Biochemist: A glutamate lies among the tyrosines, valines and threonines on the strands of our target, a DUF4625 domain-containing protein from Flavobacterium. The binder is a nanobody, and both chains are numbered sequentially.

Target: MKKIVLFLAVAVFAGCSSSDDAAKVELYLTSDGAQRPFFAETTQDVNADGENAILVYADRTGEQLNFDVVVGATGDNVVEHVEFIPNVSEGTVYQINDVFYSNVSVNSDTRLKGVFSGNLSDGTVEKYIECTFDVKKNASN

Starting nanobody: EVQLVESGGGLVQAGGSLRLSCVASGITLSDGWLAWYRQPPGNERDWVATIAPDGTFKADSVKGRFTVSRDNAKNTLYLQMNSLEPEDTATYYCWDLANNIWGQGTLVTVSS

Computed backbone of the complex, before any changes:
């Protein structure tokens, strides 16, 4: 540790290298008229349809958003299995039940980028959402 | 070089109308997922309306008063705001979700 005074200024550091390379929020969800950032992680695994996919797990205090995209899939309507839990303590799950639109522009070894929107349903209530994401893929598990 | 530029904001009395424009340069507006958001003073950014591939969607707070539209020939997104209320006071942003590009914002102030 040979850093000087500037390092101390950054030792809130988590400090100087609390660095922009670490903490950029890359997923935004709008639901109930409010946009907010989610913290997203990815893993590669078999999805609910038996496909090799990138599974996205996104959360924010009290809320959860999950979806997947088949490895390498790009273009229209390739975002699948969207689930939104607006209150994890209450546990109601909103899912695709009707027309839902997506586009994935990047699906590389390191990056997944796209957009989706539509109404999700818990079986009785519909909730409009829209989401943009530009997430790094986690290292292979 | 790529940017969205909003205009048409200003001071208006309650009950009045404004039309906001958002002109894209350096990029063509996406075919879908174009939105208006607003940020009231000291608050988080709220959704106003979106043109999505299957139609348009509006927040409940603006239904019947605001209309979103686009003119592809002019590469422009519009927000027509009628029956304005003091609670509509905010900076209004356009957003191309698919390209993930925001405008700089235009201030709307509605006085009572």
């Amino acid at each position: 540790m040979k850093k000087i005074v500037l390092f101390l200024a950054v030792a809130v550091f988590a400090g100087c290298s609390s660095s922009d390379d670490a903490a950029k929020v890359e997923l935004y969800l709008t639901s109930d008229g409010a946009q907010r950032p989610f913290f997203a992680e990815t893993t590669q695994d078999v999805n609910a349809d038996g496909e090799n996919a990138i599974l996205v797990y996104a959360d924010r205090t009290g809320e959860q958003l999950n979806f997947d995209v088949v490895v390498g899939a790009t273009g229209d309507n390739v975002v699948e299995h969207v689930e939104f839990i607006p209150n994890v303590s209450e546990g109601t799950v909103y899912q695709i039940n009707d027309v839902f639109y997506s586009n994935v522009s990047v699906n590389s070894d390191t990056r997944l980028k796209g957009v989706f929107s539509g109404n999700l349903s818990d079986g009785t209530v519909e909730k409009y959402i829209e989401c943009t994401f530009d997430v790094k893929k986690n290292a292979s598990n | 070089e790529v940017q969205l530029v909003e205009s048409g904001g200003g001071l208006v009395q309650a009950g009045g109308s404004l039309r906001l424009s958002c002109v894209a340069s350096g990029i063509t507006l996406s075919d879908g997922w174009l939105a208006w958001y607003r940020q009231p003073p000291g608050n988080e950014r709220d959704w106003v309306a979106t043109i999505a591939p299957d139609g348009t969607f509006k927040a409940d707070s603006v239904k019947g008063r605001f209309t979103v539209s686009r003119d592809n020939a002019k590469n422009t997104l519009y927000l027509q705001m009628n029956s304005l209320e003091p609670e509509d006071t905010a900076t209004y942003y356009c957003w191309d979700l698919a390209n993930n590009i925001w405008g700089q914002g235009t201030l709307v102030t509605v006085s009572s």

Structural biologist: That glutamate is the target's E130. Every structure and outcome here is a computed prediction, with no binding assay behind it. Each mutant is compared with the reference, the best design so far.

Biochemist: In the nanobody's CDR3, A98 only grazes the target's V115. What does A98M do?

Structural biologist: The predicted effect is positive, so this becomes the reference. Methionine reaches the target's N103, and the binder's W33 now rests against the target's S117. The longer, flexible side chain probably covers surface that alanine cannot reach.

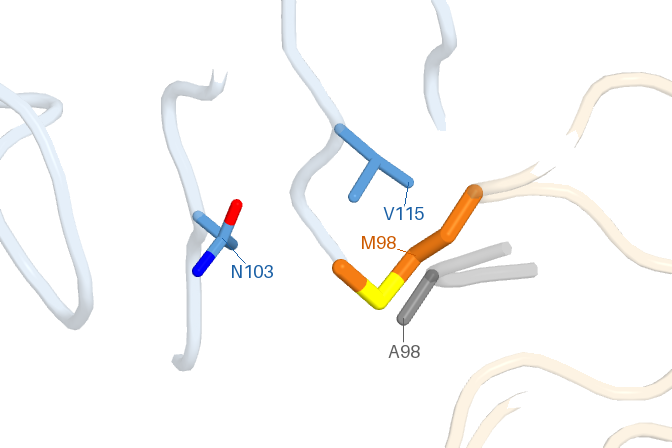
A98M near the target's N103 and V115, with the old side chain gray, the new one orange and target residues blue. Throughout, dashed lines are the polar contacts of just the one model drawn; the text follows the consensus of the predictions, so the two can differ.

Biochemist: Next door, L97 lies against the target's V115 and T132. How does L97S fare?

Structural biologist: It is strongly disfavored by the calculation, which finds no reliable placement for the nanobody. A small, polar serine presumably cannot replace leucine's nonpolar bulk.

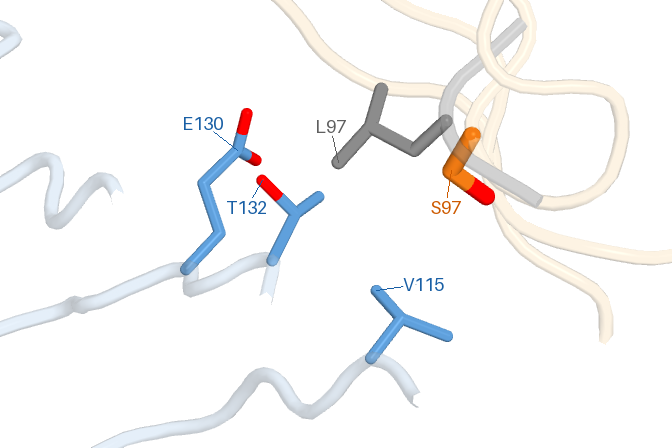
L97S with the target's V115, E130 and T132.

Biochemist: W33 in CDR1 spans the target's Y101, S102, N103, V115 and S117, and hydrogen-bonds to S117. What about W33V?

Structural biologist: The predicted effect is negative. Valine keeps only Y101 and the pose shifts. The binder's D54 and W95 find new contacts, but M98 loses the target's N103 and L97 loses T132. Valine seems too small to span the strands as the indole ring does.

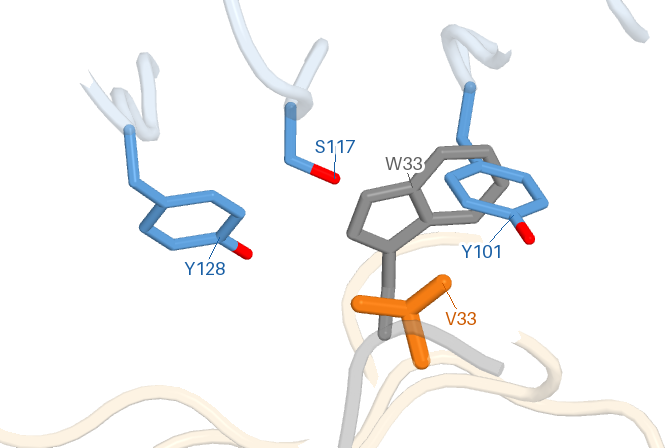
W33V with the target's Y101, S117 and Y128.

Biochemist: T50 in CDR2 hydrogen-bonds to the target's E130. And T50A?

Structural biologist: Here the predicted effect is strongly negative, and no dependable complex emerges. Alanine has no hydroxyl, so it may leave the carboxylate short of a partner.

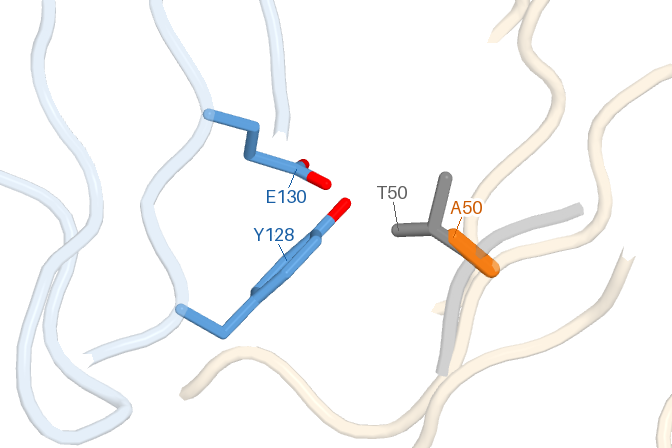
T50A with the target's Y128 and E130.

Biochemist: What if T50R puts a positive charge in place of that hydrogen bond to E130?

Structural biologist: The calculation strongly disfavors it, again without a trustworthy pose. Arginine can pair with glutamate, but is probably too long for this spot. Together, the two mutants suggest a need for a compact hydrogen-bond donor.

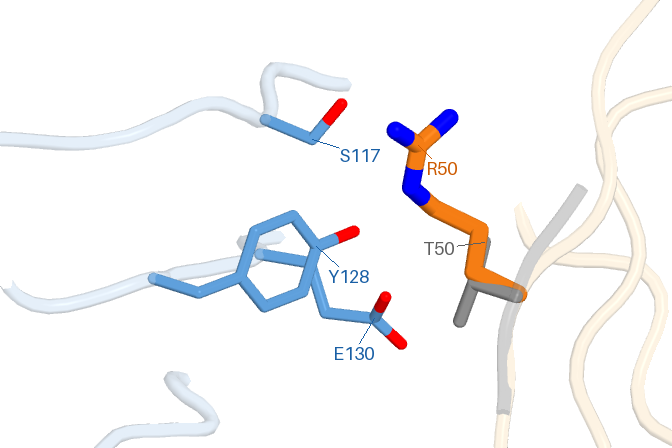
T50R with the target's S117, Y128 and E130.

Biochemist: A52, also in CDR2, just brushes the target's S117. Does A52G matter?

Structural biologist: It has a large negative predicted effect. Glycine makes no lasting contact, and the binder's W33, P53 and L97 lose the target's S102, Y101 and T132, respectively. The methyl group may help shape the loop more than it touches the target.

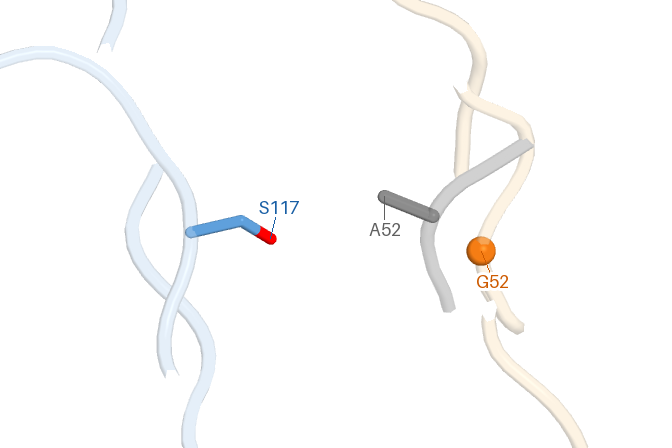
A52G with the target's S117.

Biochemist: Its neighbor P53 sits against the target's Y101. What happens with P53G?

Structural biologist: This one is favored by the calculation and becomes the reference. Glycine only skims Y101, but the binder's W33 gains the target's F116, F57 gains V99, and T50 nestles against E130. Some contacts go, including the hydrogen bond from W33 to S117. Removing proline's rigid ring may let the neighbors settle differently.

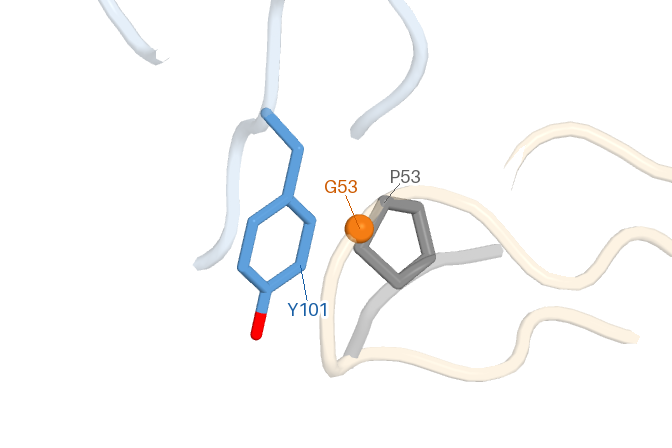
P53G with the target's Y101.

Biochemist: W33 now covers the target's Y101, S102, N103, V115 and F116, while F57 in CDR2 meets V99, Y101, G118 and Y128. What about W33V+F57M?

Structural biologist: The pair is heavily disfavored by the calculation, and the binding geometry is uncertain. Losing both aromatic rings probably removes too much flat surface, though this mutant cannot apportion the blame.

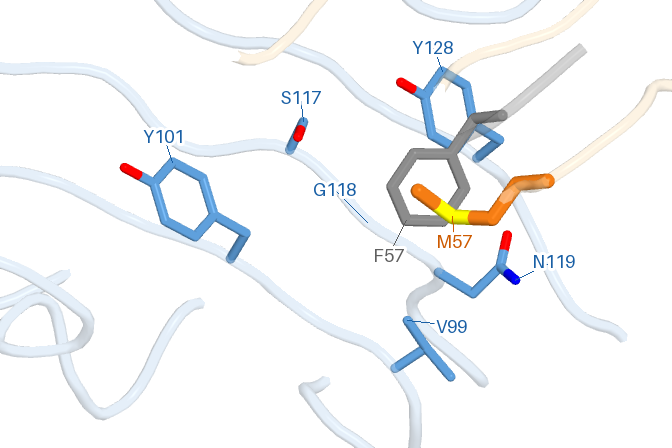
F57M with the target's V99, Y101, S117, G118, N119 and Y128.

Biochemist: And W33V alone, replacing those same tryptophan contacts in the current reference?

Structural biologist: The predicted effect is strongly negative. Valine retains just the target's Y101 and V115, and the binder's F57 slips off Y101. So this mutation is costly even without F57M, and tryptophan's breadth seems to matter in both backgrounds.

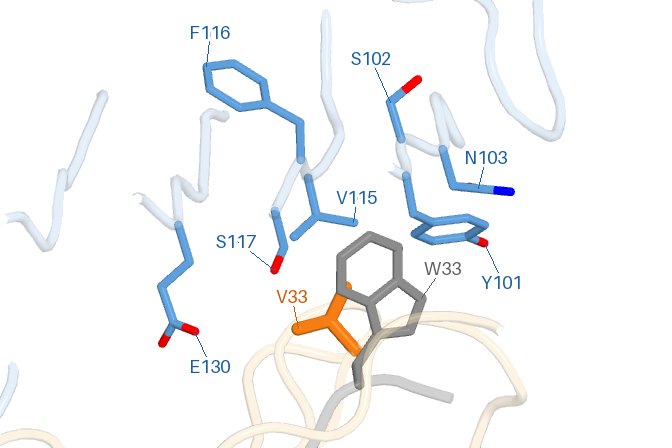
W33V with the target's Y101, S102, N103, V115, F116, S117 and E130.

Biochemist: G55 in CDR2 lightly touches the target's Y101, and L97 now leans on E130 and T132. How does G55R+L97V do?

Structural biologist: It is sharply disfavored by the calculation, with no convincing docking. Arginine might crowd the loop, or valine might fall short of the target, but the two cannot be separated here.

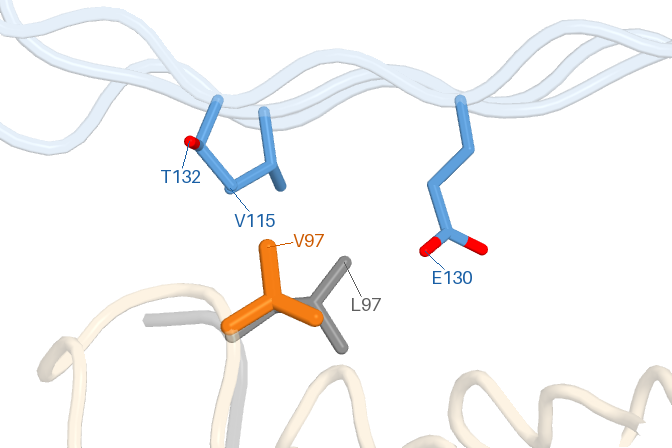
L97V with the target's V115, E130 and T132.

Biochemist: Neither K58 in CDR2 nor N100 in CDR3 keeps steady contact with the target. What comes of K58Y+N100G?

Structural biologist: The predicted effect is positive, and both mutations enter the reference. Y58 stays clear of the target and G100 merely grazes T132. The binder's L97 trades side-chain contact with T132 for a backbone hydrogen bond, and W95 gains the target's Q35. The benefit looks indirect, and neither mutation can claim it alone.

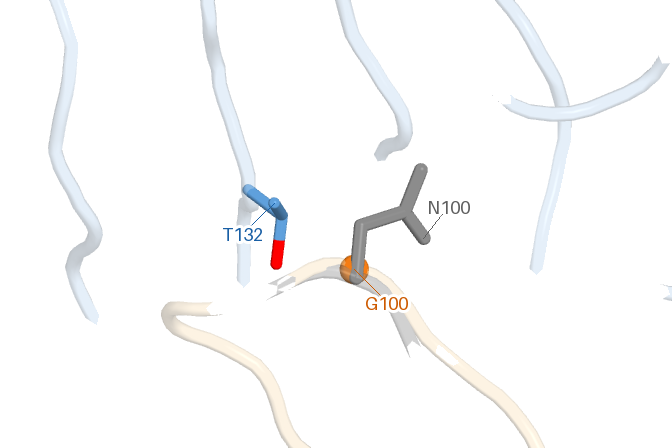
N100G with the target's T132.

Biochemist: So L97 rests on the target's E130 and bonds through its backbone to T132. What about its isomer, L97I?

Structural biologist: That is disfavored by the calculation. Isoleucine keeps both interactions and even adds the target's V115, so the contacts do not explain the result. Branching next to the backbone may suit this loop less well.

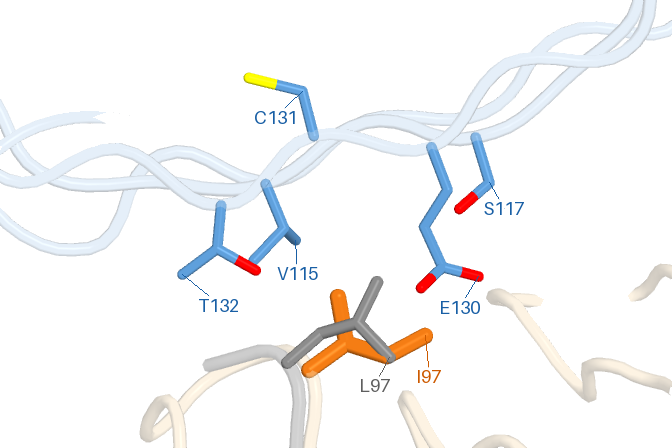
L97I with the target's V115, S117, E130, C131 and T132.

Biochemist: F57 now lies across the target's V99, Y101, S117, G118 and Y128, and L97 still meets E130 and T132. What does F57A+L97Q give?

Structural biologist: A large negative predicted effect, with no credible pose. Alanine removes the ring and glutamine makes a nonpolar position polar; either or both could be responsible.

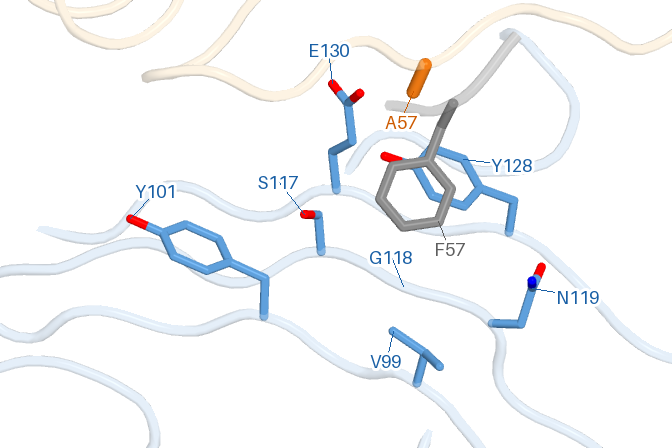
F57A with the target's V99, Y101, S117, G118, N119, Y128 and E130.

Biochemist: D54 in CDR2 has only glancing contact with the target's Y101. And D54Y?

Structural biologist: The predicted effect is neutral, so the reference stands. Tyrosine finds no stable contact, which suggests that this position adds little to the interface.

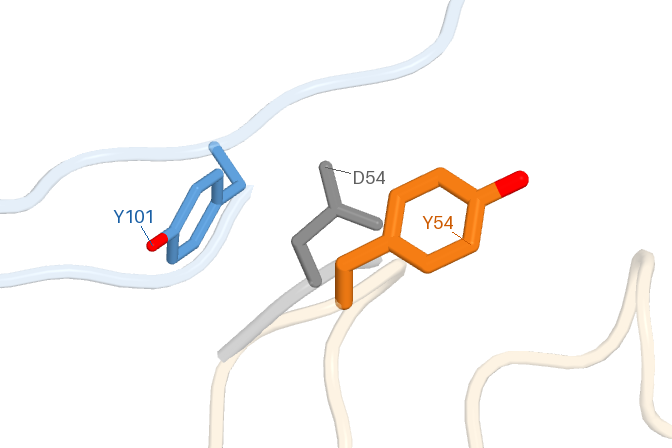
D54Y with the target's Y101.

Biochemist: G55 skims the target's Y101, while M98 contacts N103 and V115. How about G55E+M98T?

Structural biologist: The calculation strongly disfavors the combination. Glutamate does settle against Y101, but threonine loses both of methionine's partners and only brushes the target's K113. The binder's W33 also loses F116, and F57 loses Y101. Shorter reach at 98 is a plausible cause, but so is replacing the loop glycine.

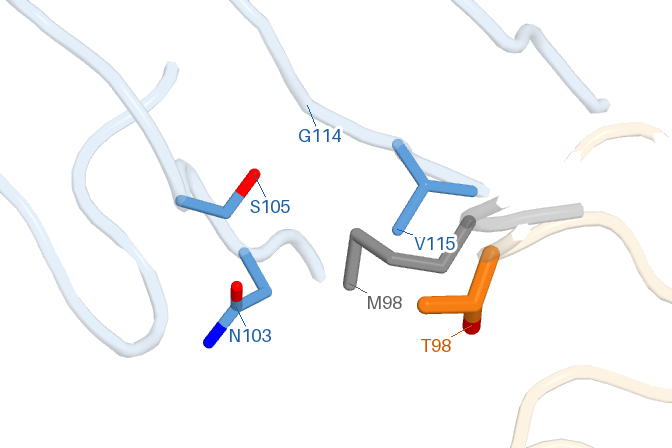
M98T with the target's N103, S105, G114 and V115.

Biochemist: What about F57L alone, where the ring covers the target's V99, Y101, S117, G118 and Y128?

Structural biologist: Its predicted effect is strongly negative. Leucine keeps those partners except Y128. In the binder's framework, Y37 loses its hold on the target's T30, and W47 loses its backbone hydrogen bond to G33. The binder's D60 also comes close to the like-charged E126 of the target. The ring probably helps set the angle of the whole nanobody.

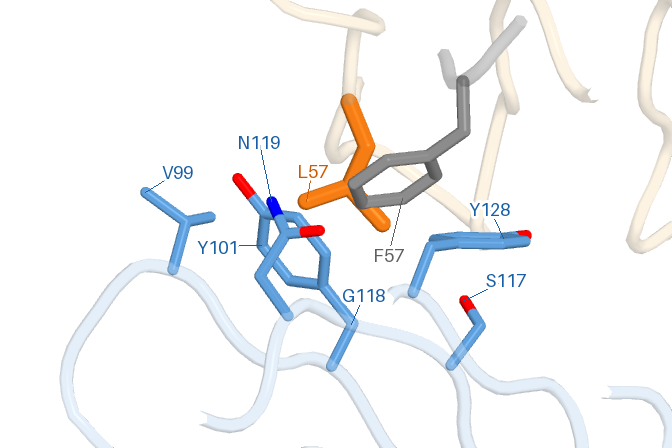
F57L with the target's V99, Y101, S117, G118, N119 and Y128.

Biochemist: Which design comes out best overall?

Structural biologist: The one carrying P53G+K58Y+A98M+N100G. It is strongly favored over the start by the calculation, and its interface is predicted with confidence.

Final nanobody: EVQLVESGGGLVQAGGSLRLSCVASGITLSDGWLAWYRQPPGNERDWVATIAGDGTFYADSVKGRFTVSRDNAKNTLYLQMNSLEPEDTATYYCWDLMNGIWGQGTLVTVSS

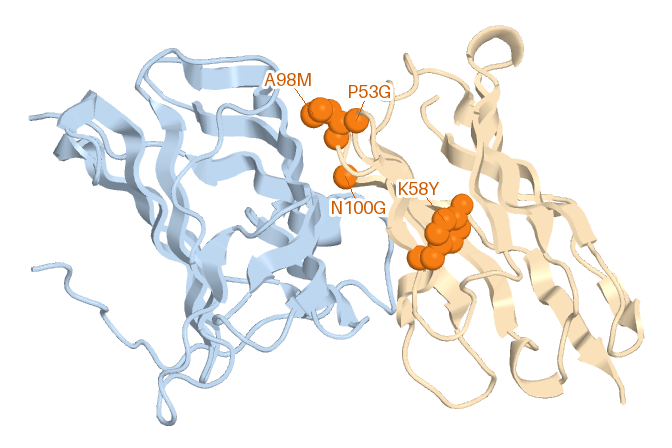
The whole final complex, with the target pale blue, the binder pale orange and side chains that differ from the start as orange spheres.

Biochemist: What does this target want from a binder?

Structural biologist: The predictions favor broad aromatic side chains across its strands: the binder's W33 over the target's Y101 to N103 and V115 to S117, and F57 reaching from V99 to Y128. They favor a compact hydroxyl at binder position 50, which joins Y37 in hydrogen-bonding to the target's E130. In CDR3, they favor leucine at 97, beside the target's E130 and T132, and a long methionine at 98, reaching N103 and V115.

The binder's Y37, W47 and W95 complete the modelled interface, meeting the target's T30, G33 and Y128, and Y28 and Q35, respectively, though no mutant probes them. In CDR2, glycine is favored over proline at 53 but disfavored in place of A52, and position 54 accepts aspartate or tyrosine. The predictions advise against shrinking W33 or F57, putting alanine or arginine at 50, or replacing L97, even with its isomer.